Nanobody mutations at the surface of a RelE family toxin

The target is a RelE family toxin from Bacteroidota, possibly one domain of the full protein. The site is a largely helical face with adjoining strand and loop residues.

Target sequence: MAYSISIAEVAENDIREAFLWYEEQKTNLGSLFGQHVSKAVESIQGNPLKTQIRYGNTRIFLLEKFPYGIHFRVNETKKHVLIVAVFHTSKDAESWTLRG

Starting nanobody: QVQLQESGGGLVQPGGSLRLSCAASGSGSRILRFGWYRQAPGKQREQVATILDNGRTNYADSVKGRFTISRDNAKNTVYLQMNSLKPEDTAVYYCNAYGLSRTLRLRDSWGQGTQVTVSS

Modelled complex:
């Protein structure tokens, strides 16, 4: 059985903000960003432990075509993945921990 | 999945007005963008107007100043007010929604279309 997955409200807003920014640059560019997010989530869900911990108990999965990383945590006992942030790769690493 | 139902199409004389509505239903999806598209027989589907959930709009040049897109987030409904209609506006009009589900599925949804016919 694959891991279940959920998203923190603040991370959902990260995806929304990135989508809106790309759509304002060019119609359908936000949709392409969303497609890559969905693909990355499928990869995380299929093998979440393959991605190394980067800080605390949080792992980062980098998108292939967009400069964003999906920050997530794994509960191995419950077989559950929580998406905690979706940040642009230029975002300062010190600011990552302000999300908790 | 978001499901979309258009209404408000019909037959109208040149210079007339119509208001299209599209109600979105389905649990758990946040609709980031609504759009109206149209397709006349033998032509490619073309964008008419879009509206983002921050209120930003975009219009095709052929409809600017005549058509207005708006959304009612409480009713999860998008509208297209079409004024000063011309025969070349004749087409099937499709509602489109791009949504984010709580399971991180980002997808387009399309309605079945509503016919708008502008003729004397």
């Amino acid at each position: 059985m694959a891991y279940s997955i959920s998203i923190a409200e603040v991370a959902e807003n990260d995806i929304r903000e990135a989508f809106l920014w790309y759509e304002e640059q060019k119609t359908n560019l936000g949709s392409l960003f969303g497609q890559h997010v969905s693909k990355a989530v499928e990869s995380i869900q299929g093998n979440p432990l393959k991605t190394q911990i980067r800080y605390g108990n949080t792992r980062i999965f980098l998108l292939e075509k967009f400069p964003y990383g999906i920050h997530f945590r794994v509960n191995e006992t419950k077989k559950h993945v929580l998406i905690v942030a979706v940040f642009h790769t230029s975002k300062d690493a010190e600011s990552w921990t302000l999300r908790g | 999945q978001v499901q979309l139902q258009e209404s408000g199409g019909g037959l109208v004389q040149p210079g007339g007005s119509l208001r299209l509505s599209c109600a979105a239903s389905g649990s758990g999806s946040r609709i980031l963008r609504f759009g109206w598209y149209r397709q006349a027989p033998g032509k490619q589907r073309e964008q008419v107007a879009t509206i983002l959930d921050n209120g930003r709009t975009n219009y095709a040049d052929s409809v600017k100043g005549r058509f207005t897109i708006s959304r009612d987030n409480a009713k999860n409904t998008v509208y297209l007010q079409m004024n000063s209609l011309k025969p070349e506006d004749t087409a099937v009009y499709y509602c489109n929604a791009y949504g984010l589900s709580r399971t991180l599925r980002l997808r387009d949804s399309w309605g079945q279309g509503t016919q708008v016919t502008v003729s004397s």

All structures and binding outcomes here come from computation, not measurement. Numbering is sequential along each chain rather than by an antibody scheme. Mutations are always in the binder, and each variant is built on and compared with the incumbent, the best design so far.

1. Arg30Trp replaces a CDR1 residue lying against the like-charged target Arg16, and Tyr98His a CDR3 residue contacting target Phe19 and Ser31. Predicted affinity decreases. Trp30 packs on target Glu12 and Arg16, and His98 keeps both partners, but binder Arg33 loses its hydrogen bond to Ser31. Neither mutation can be blamed individually.

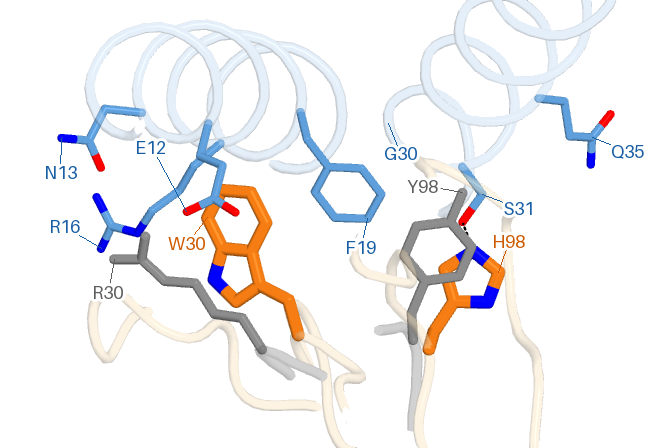
Arg30Trp and Tyr98His near target Glu12, Arg16, Phe19 and Ser31, with old side chains gray, new ones orange and target residues blue. Throughout, dashed lines are the polar contacts of just the one model drawn; the text goes by what most predictions agree on, which may be fewer bonds.

2. Arg33Ser alters a CDR1 residue that packs on target Phe19, forms a salt bridge with Glu23 and hydrogen-bonds to Ser31. The mutation is predicted to destabilize the complex. Serine retains only Phe19, probably being too short to reach the polar partners.

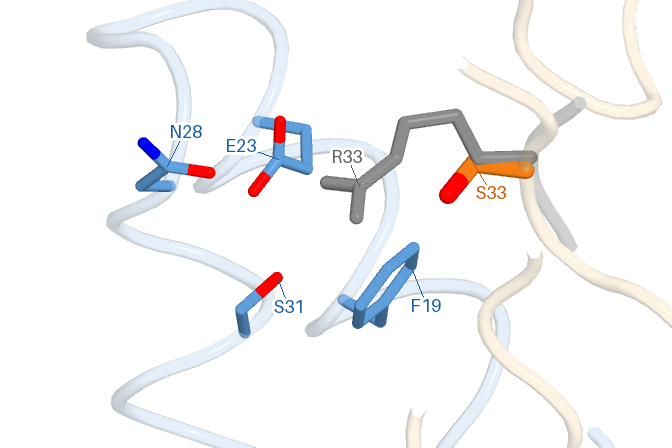
Arg33Ser with target Phe19, Glu23 and Ser31.

3. Leu32Gln changes the CDR1 residue resting on target Arg16 and Phe19. Predicted binding is greatly reduced. Glutamine touches only Phe19, and binder Leu100 loses target Glu12 and Ile15, suggesting that the disturbance spreads to CDR3.

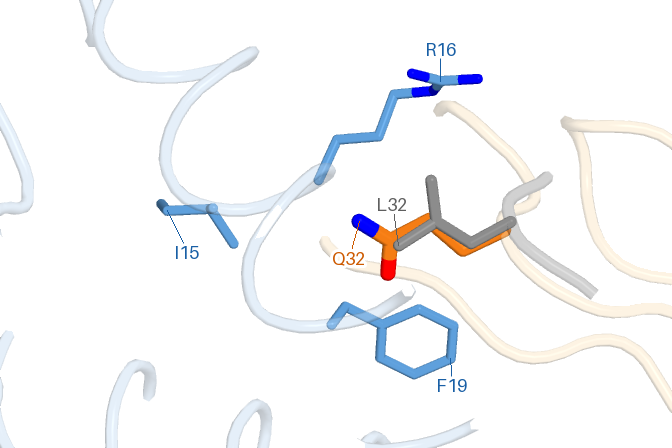
Leu32Gln with target Ile15, Arg16 and Phe19.

4. Leu32His places a ring at the same contact with target Arg16 and Phe19. The variant underperforms in silico. Histidine keeps both partners, so the contacts alone do not explain the loss.

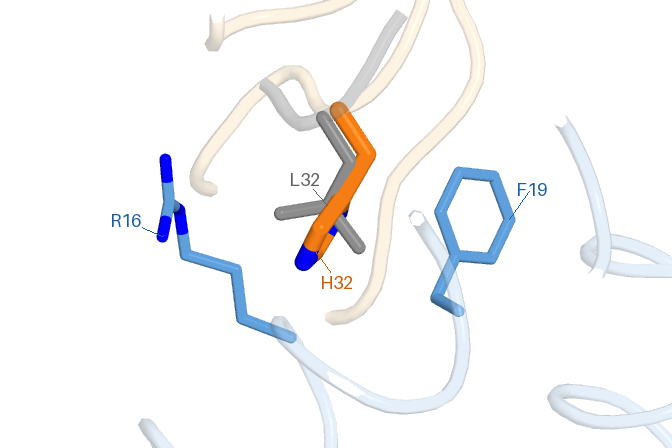
Leu32His with target Arg16 and Phe19.

5. Arg56Lys, Tyr98Ser and Leu104Ser come together. Arg56 in CDR2 packs on target Glu24, Tyr98 on Phe19 and Ser31, and Leu104 in CDR3 on the nonpolar Ile7, Ile15, Val41 and Ile83. Predicted binding is essentially unchanged, and the incumbent stays. Ser104 only grazes that patch, while Ser98 still contacts Phe19 and Ser31. A Lys56 salt bridge to Glu24 and a hydrogen bond from binder Arg105 to target Gln45 may offset the lost packing.

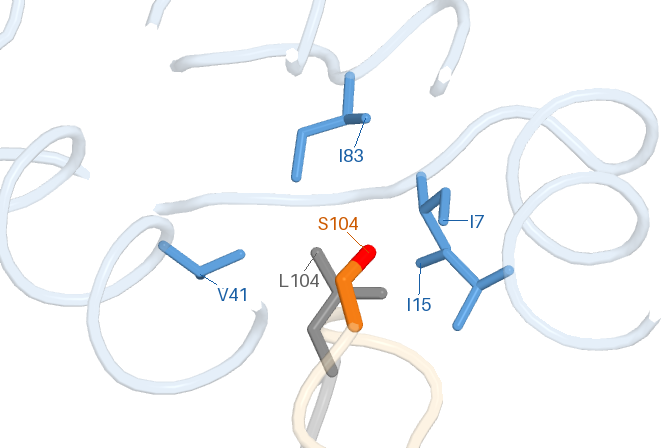
Leu104Ser with target Ile7, Ile15, Val41 and Ile83.

6. Leu32Ile, Tyr98Thr and Leu104Ile introduce β-branched side chains opposite target Arg16/Phe19, Phe19/Ser31 and the nonpolar patch, respectively. Predicted affinity decreases sharply. Ile32 keeps its partners, Thr98 loses Ser31, and Ile104 loses Ile15 while gaining a backbone hydrogen bond to target Ser38. Branching near the backbone may fit poorly, though no single position is isolated.

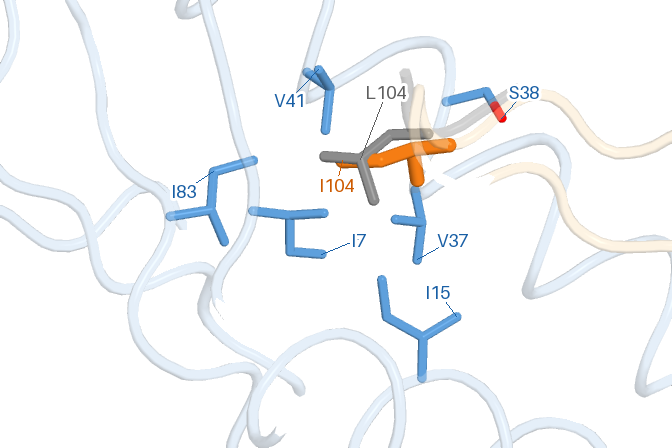
Leu104Ile with target Ile7, Ile15, Ser38, Val41 and Ile83.

7. Arg30Trp, beside target Arg16, is paired with Asn54Tyr, at a CDR2 residue that packs on target Leu20 and hydrogen-bonds to Glu24. The pair is expected to hurt binding. Both new residues keep these partners and the like-charge pairing with Arg16 disappears, so the contacts offer no clear cause.

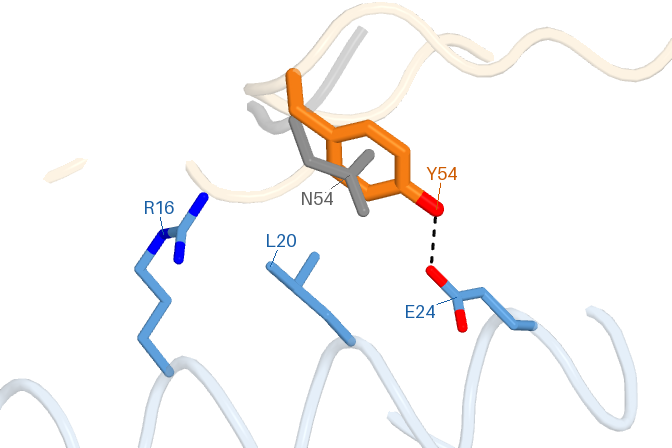
Asn54Tyr with target Arg16, Leu20 and Glu24.

8. Leu32Asp puts a negative charge where leucine packs on target Arg16 and Phe19. It is predicted to destabilize the complex severely. Aspartate forms a salt bridge with Arg16 but packs on neither residue, and binder Leu100 again loses target Glu12 and Ile15. Charge pairing apparently cannot replace the packing here.

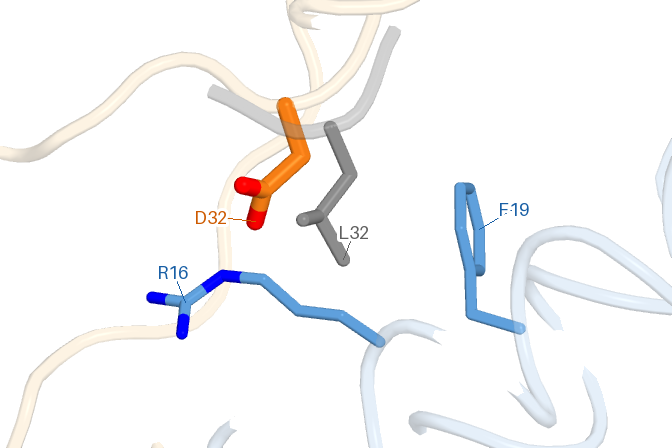
Leu32Asp with target Arg16 and Phe19.

9. Arg56Tyr replaces the arginine that packs on target Glu24. Predicted affinity increases, and this variant becomes the incumbent. Tyrosine makes the same contact; a rigid ring may cover the glutamate more effectively than a flexible arginine that formed no salt bridge.

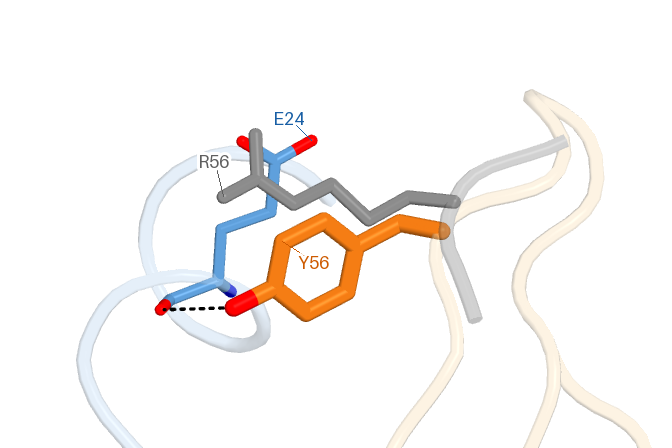
Arg56Tyr with target Glu24.

10. Arg33Lys, Tyr56Val and Leu104Glu alter the contacts with target Phe19/Glu23/Ser31, Glu24 and the nonpolar patch, respectively. The combination underperforms in silico. Lys33 preserves the salt bridge and hydrogen bond, whereas Val56 hardly reaches Glu24 and Glu104 has no stable contact. These two losses are the likelier causes.

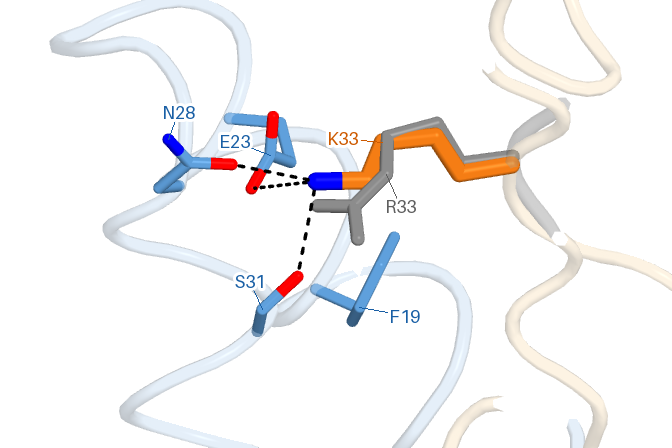
Arg33Lys with target Phe19, Glu23, Asn28 and Ser31.

11. Asn54Gln lengthens the residue contacting target Leu20 and Glu24, and Leu100Phe enlarges the CDR3 residue on target Glu12 and Ile15. Predicted binding is reduced. Both keep their partners, but binder Leu104 shifts from target Ile15, Val41 and Ile83 toward Ile5 and Ser6. Whether that shift or Gln54 is costly remains unresolved.

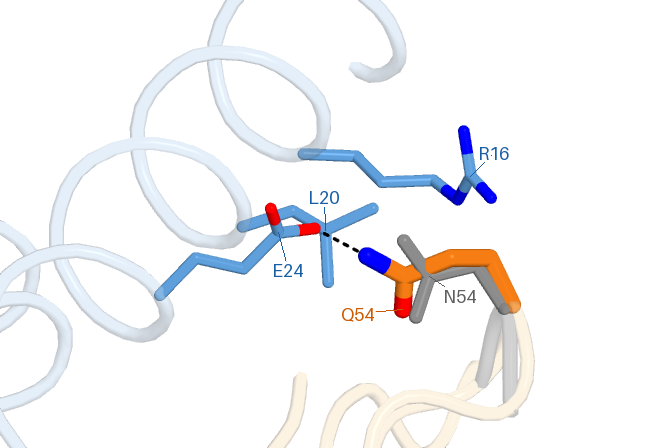
Asn54Gln with target Arg16, Leu20 and Glu24.

12. Asp53Met replaces the CDR2 salt-bridge partner of target Arg16, Tyr98Lys the ring on Phe19 and Ser31, and Leu104Tyr the leucine in the nonpolar patch. Predicted affinity decreases steeply. Met53 packs on Arg16 and Leu20 without charge pairing, Lys98 loses Phe19, and Tyr104 moves to target Ser6 and Ile7. The missing salt bridge and Phe19 contact plausibly both contribute.

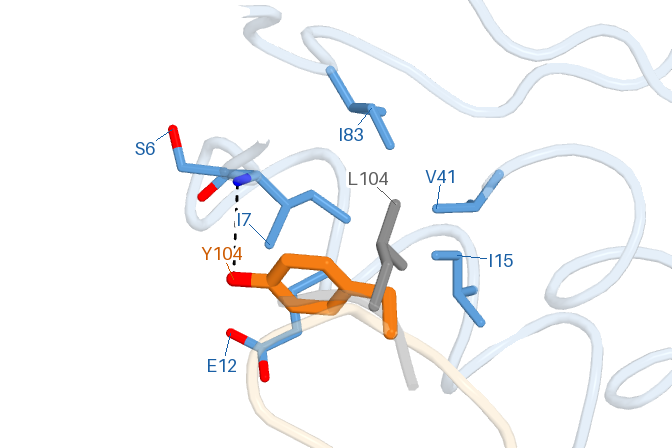
Leu104Tyr with target Ser6, Ile7, Ile15, Val41 and Ile83.

13. Leu32Ala shortens the residue on target Arg16 and Phe19, while Tyr56Trp enlarges the ring on Glu24. Together they are expected to hurt binding. Trp56 keeps Glu24, but Ala32 reaches only Phe19, and binder Leu100 loses target Glu12 and Ile15. The resemblance to Leu32Gln points tentatively to position 32.

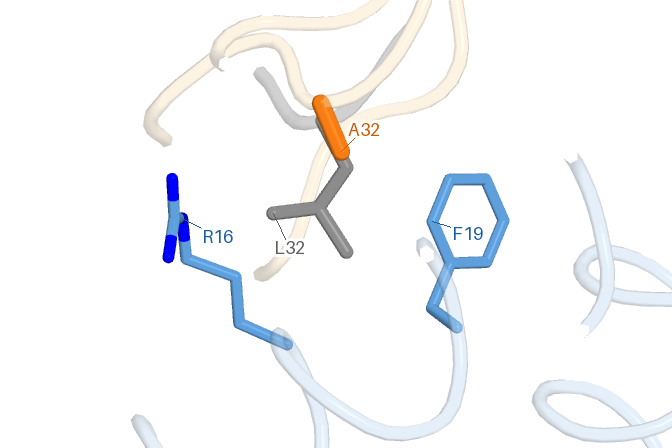
Leu32Ala with target Arg16 and Phe19.

14. Arg33Trp replaces the salt-bridge partner of target Glu23, Leu52Glu a CDR2 residue on Leu20 and Glu23, and Leu106Lys a CDR3 residue contacting Gly34, Val37 and Ser38. The variant underperforms badly in silico. No reliable binding geometry emerges, so its contacts are unknown. Removing a positive charge and adding a negative one beside Glu23 could be responsible, as could placing lysine against nonpolar surface.

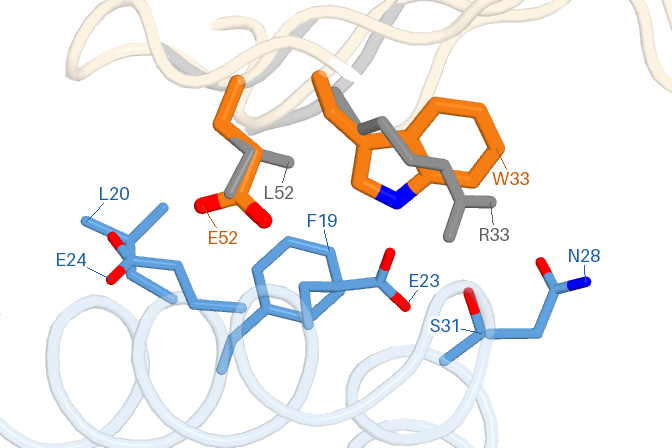
Arg33Trp and Leu52Glu, overlaid on the incumbent's pose, with target Phe19, Leu20, Glu23 and Ser31.

15. Asn58Arg extends a CDR2 residue that hydrogen-bonds to target Thr27. Predicted binding is about the same, and the mutation is not retained. Arginine keeps that bond and adds others to the backbone of target Glu23 and Glu24. Their gain may be cancelled by the cost of desolvating and ordering a long side chain.

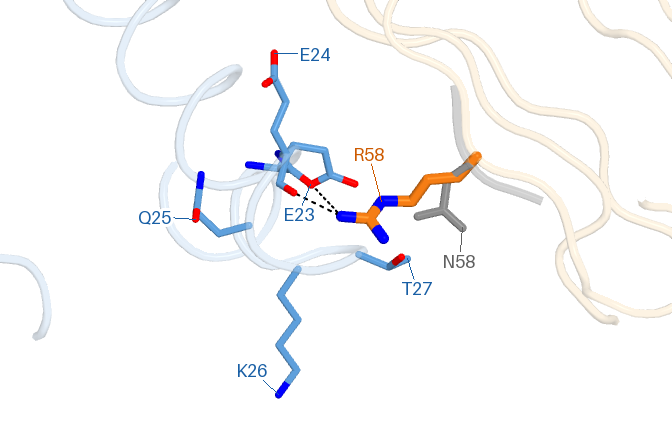
Asn58Arg with target Glu23, Glu24 and Thr27.

16. Leu32Arg and Leu100Phe change the residues on target Arg16/Phe19 and Glu12/Ile15, and Phe34Arg changes a CDR1 residue with no lasting target contact. Predicted binding is improved, and all three are carried forward. Arg32 packs on Arg16 and Phe19 despite the like charge, perhaps through its long aliphatic stem. Phe100 contacts target Ile15, Phe19 and Gly34, binder Arg30 leaves Arg16 for a salt bridge with Glu12, and Arg34 makes no steady contact. Since Leu100Phe also appeared in an underperforming variant, the credit belongs to the combination.

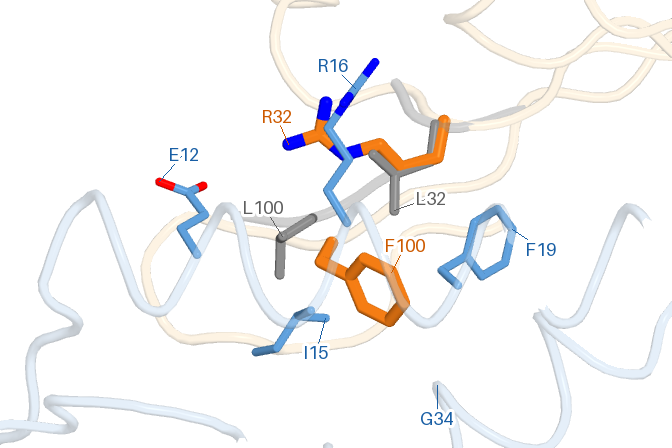
Leu32Arg and Leu100Phe with target Glu12, Ile15, Arg16, Phe19 and Gly34.

17. Gly99Val alters a CDR3 residue without steady target contact, and Leu106Phe one that now packs on target Gly34, Gln35 and Ser38. The pair is predicted to stabilize the complex and is retained. Phe106 packs on target Ile15, Gly34 and Val37, with a backbone hydrogen bond to Ser38. Binder Phe100 shifts toward target Ile7 and Glu12, and Arg32 gains a salt bridge to Glu12. The larger ring may fill the space beside Gly34 while Val99, still making no steady contact, stiffens the loop; their effects are not separated.

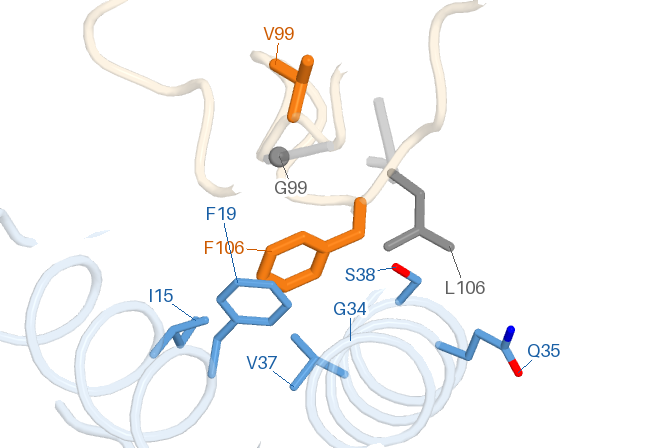
Gly99Val and Leu106Phe with target Ile15, Gly34, Val37 and Ser38.

Variant 17 is the best design overall, carrying Leu32Arg, Phe34Arg, Arg56Tyr, Gly99Val, Leu100Phe and Leu106Phe. It far outperforms the starting nanobody in silico, with a confidently predicted interface.

Final sequence: QVQLQESGGGLVQPGGSLRLSCAASGSGSRIRRRGWYRQAPGKQREQVATILDNGYTNYADSVKGRFTISRDNAKNTVYLQMNSLKPEDTAVYYCNAYVFSRTLRFRDSWGQGTQVTVSS

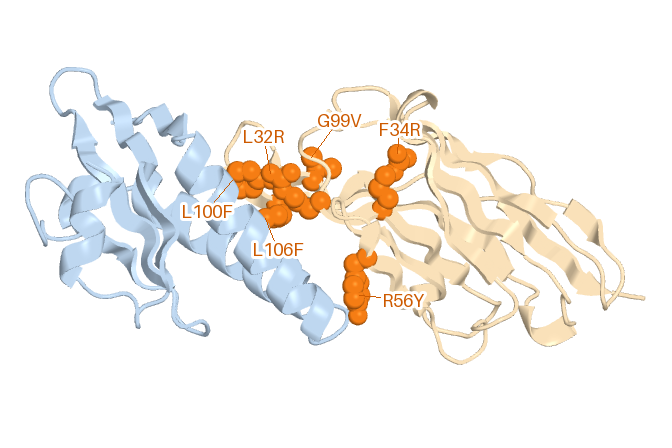
The final complex, with the target pale blue, the binder pale orange and side chains differing from the start as orange spheres.

The predictions favor a binder that combines nonpolar packing with matched charges. In CDR1, Arg30 and Arg32 pair with target Glu12, Arg32 also covers Arg16 and Phe19, and a long cation at 33 reaches Glu23. In CDR2, Asp53 pairs with target Arg16, Leu52 and Asn54 cover Leu20, and Tyr56, the only gain isolated to one mutation, lies on Glu24. In CDR3, Tyr98 rests on target Phe19 and Ser31, and phenylalanines at 100 and 106 share Ile15. Leu104 packs along the target's strand at Ile5 to Ile7, although one combination tolerates serine there.

The predictions disfavor glutamine, histidine or aspartate at binder position 32 and serine at 33. More tentatively, because the evidence comes from combinations, they disfavor tryptophan at 30, larger residues at 54, an acid at 52 or 104, and removal of Asp53. Extra hydrogen bonds or an opposite charge do not by themselves ensure better predicted binding, particularly when packing is lost.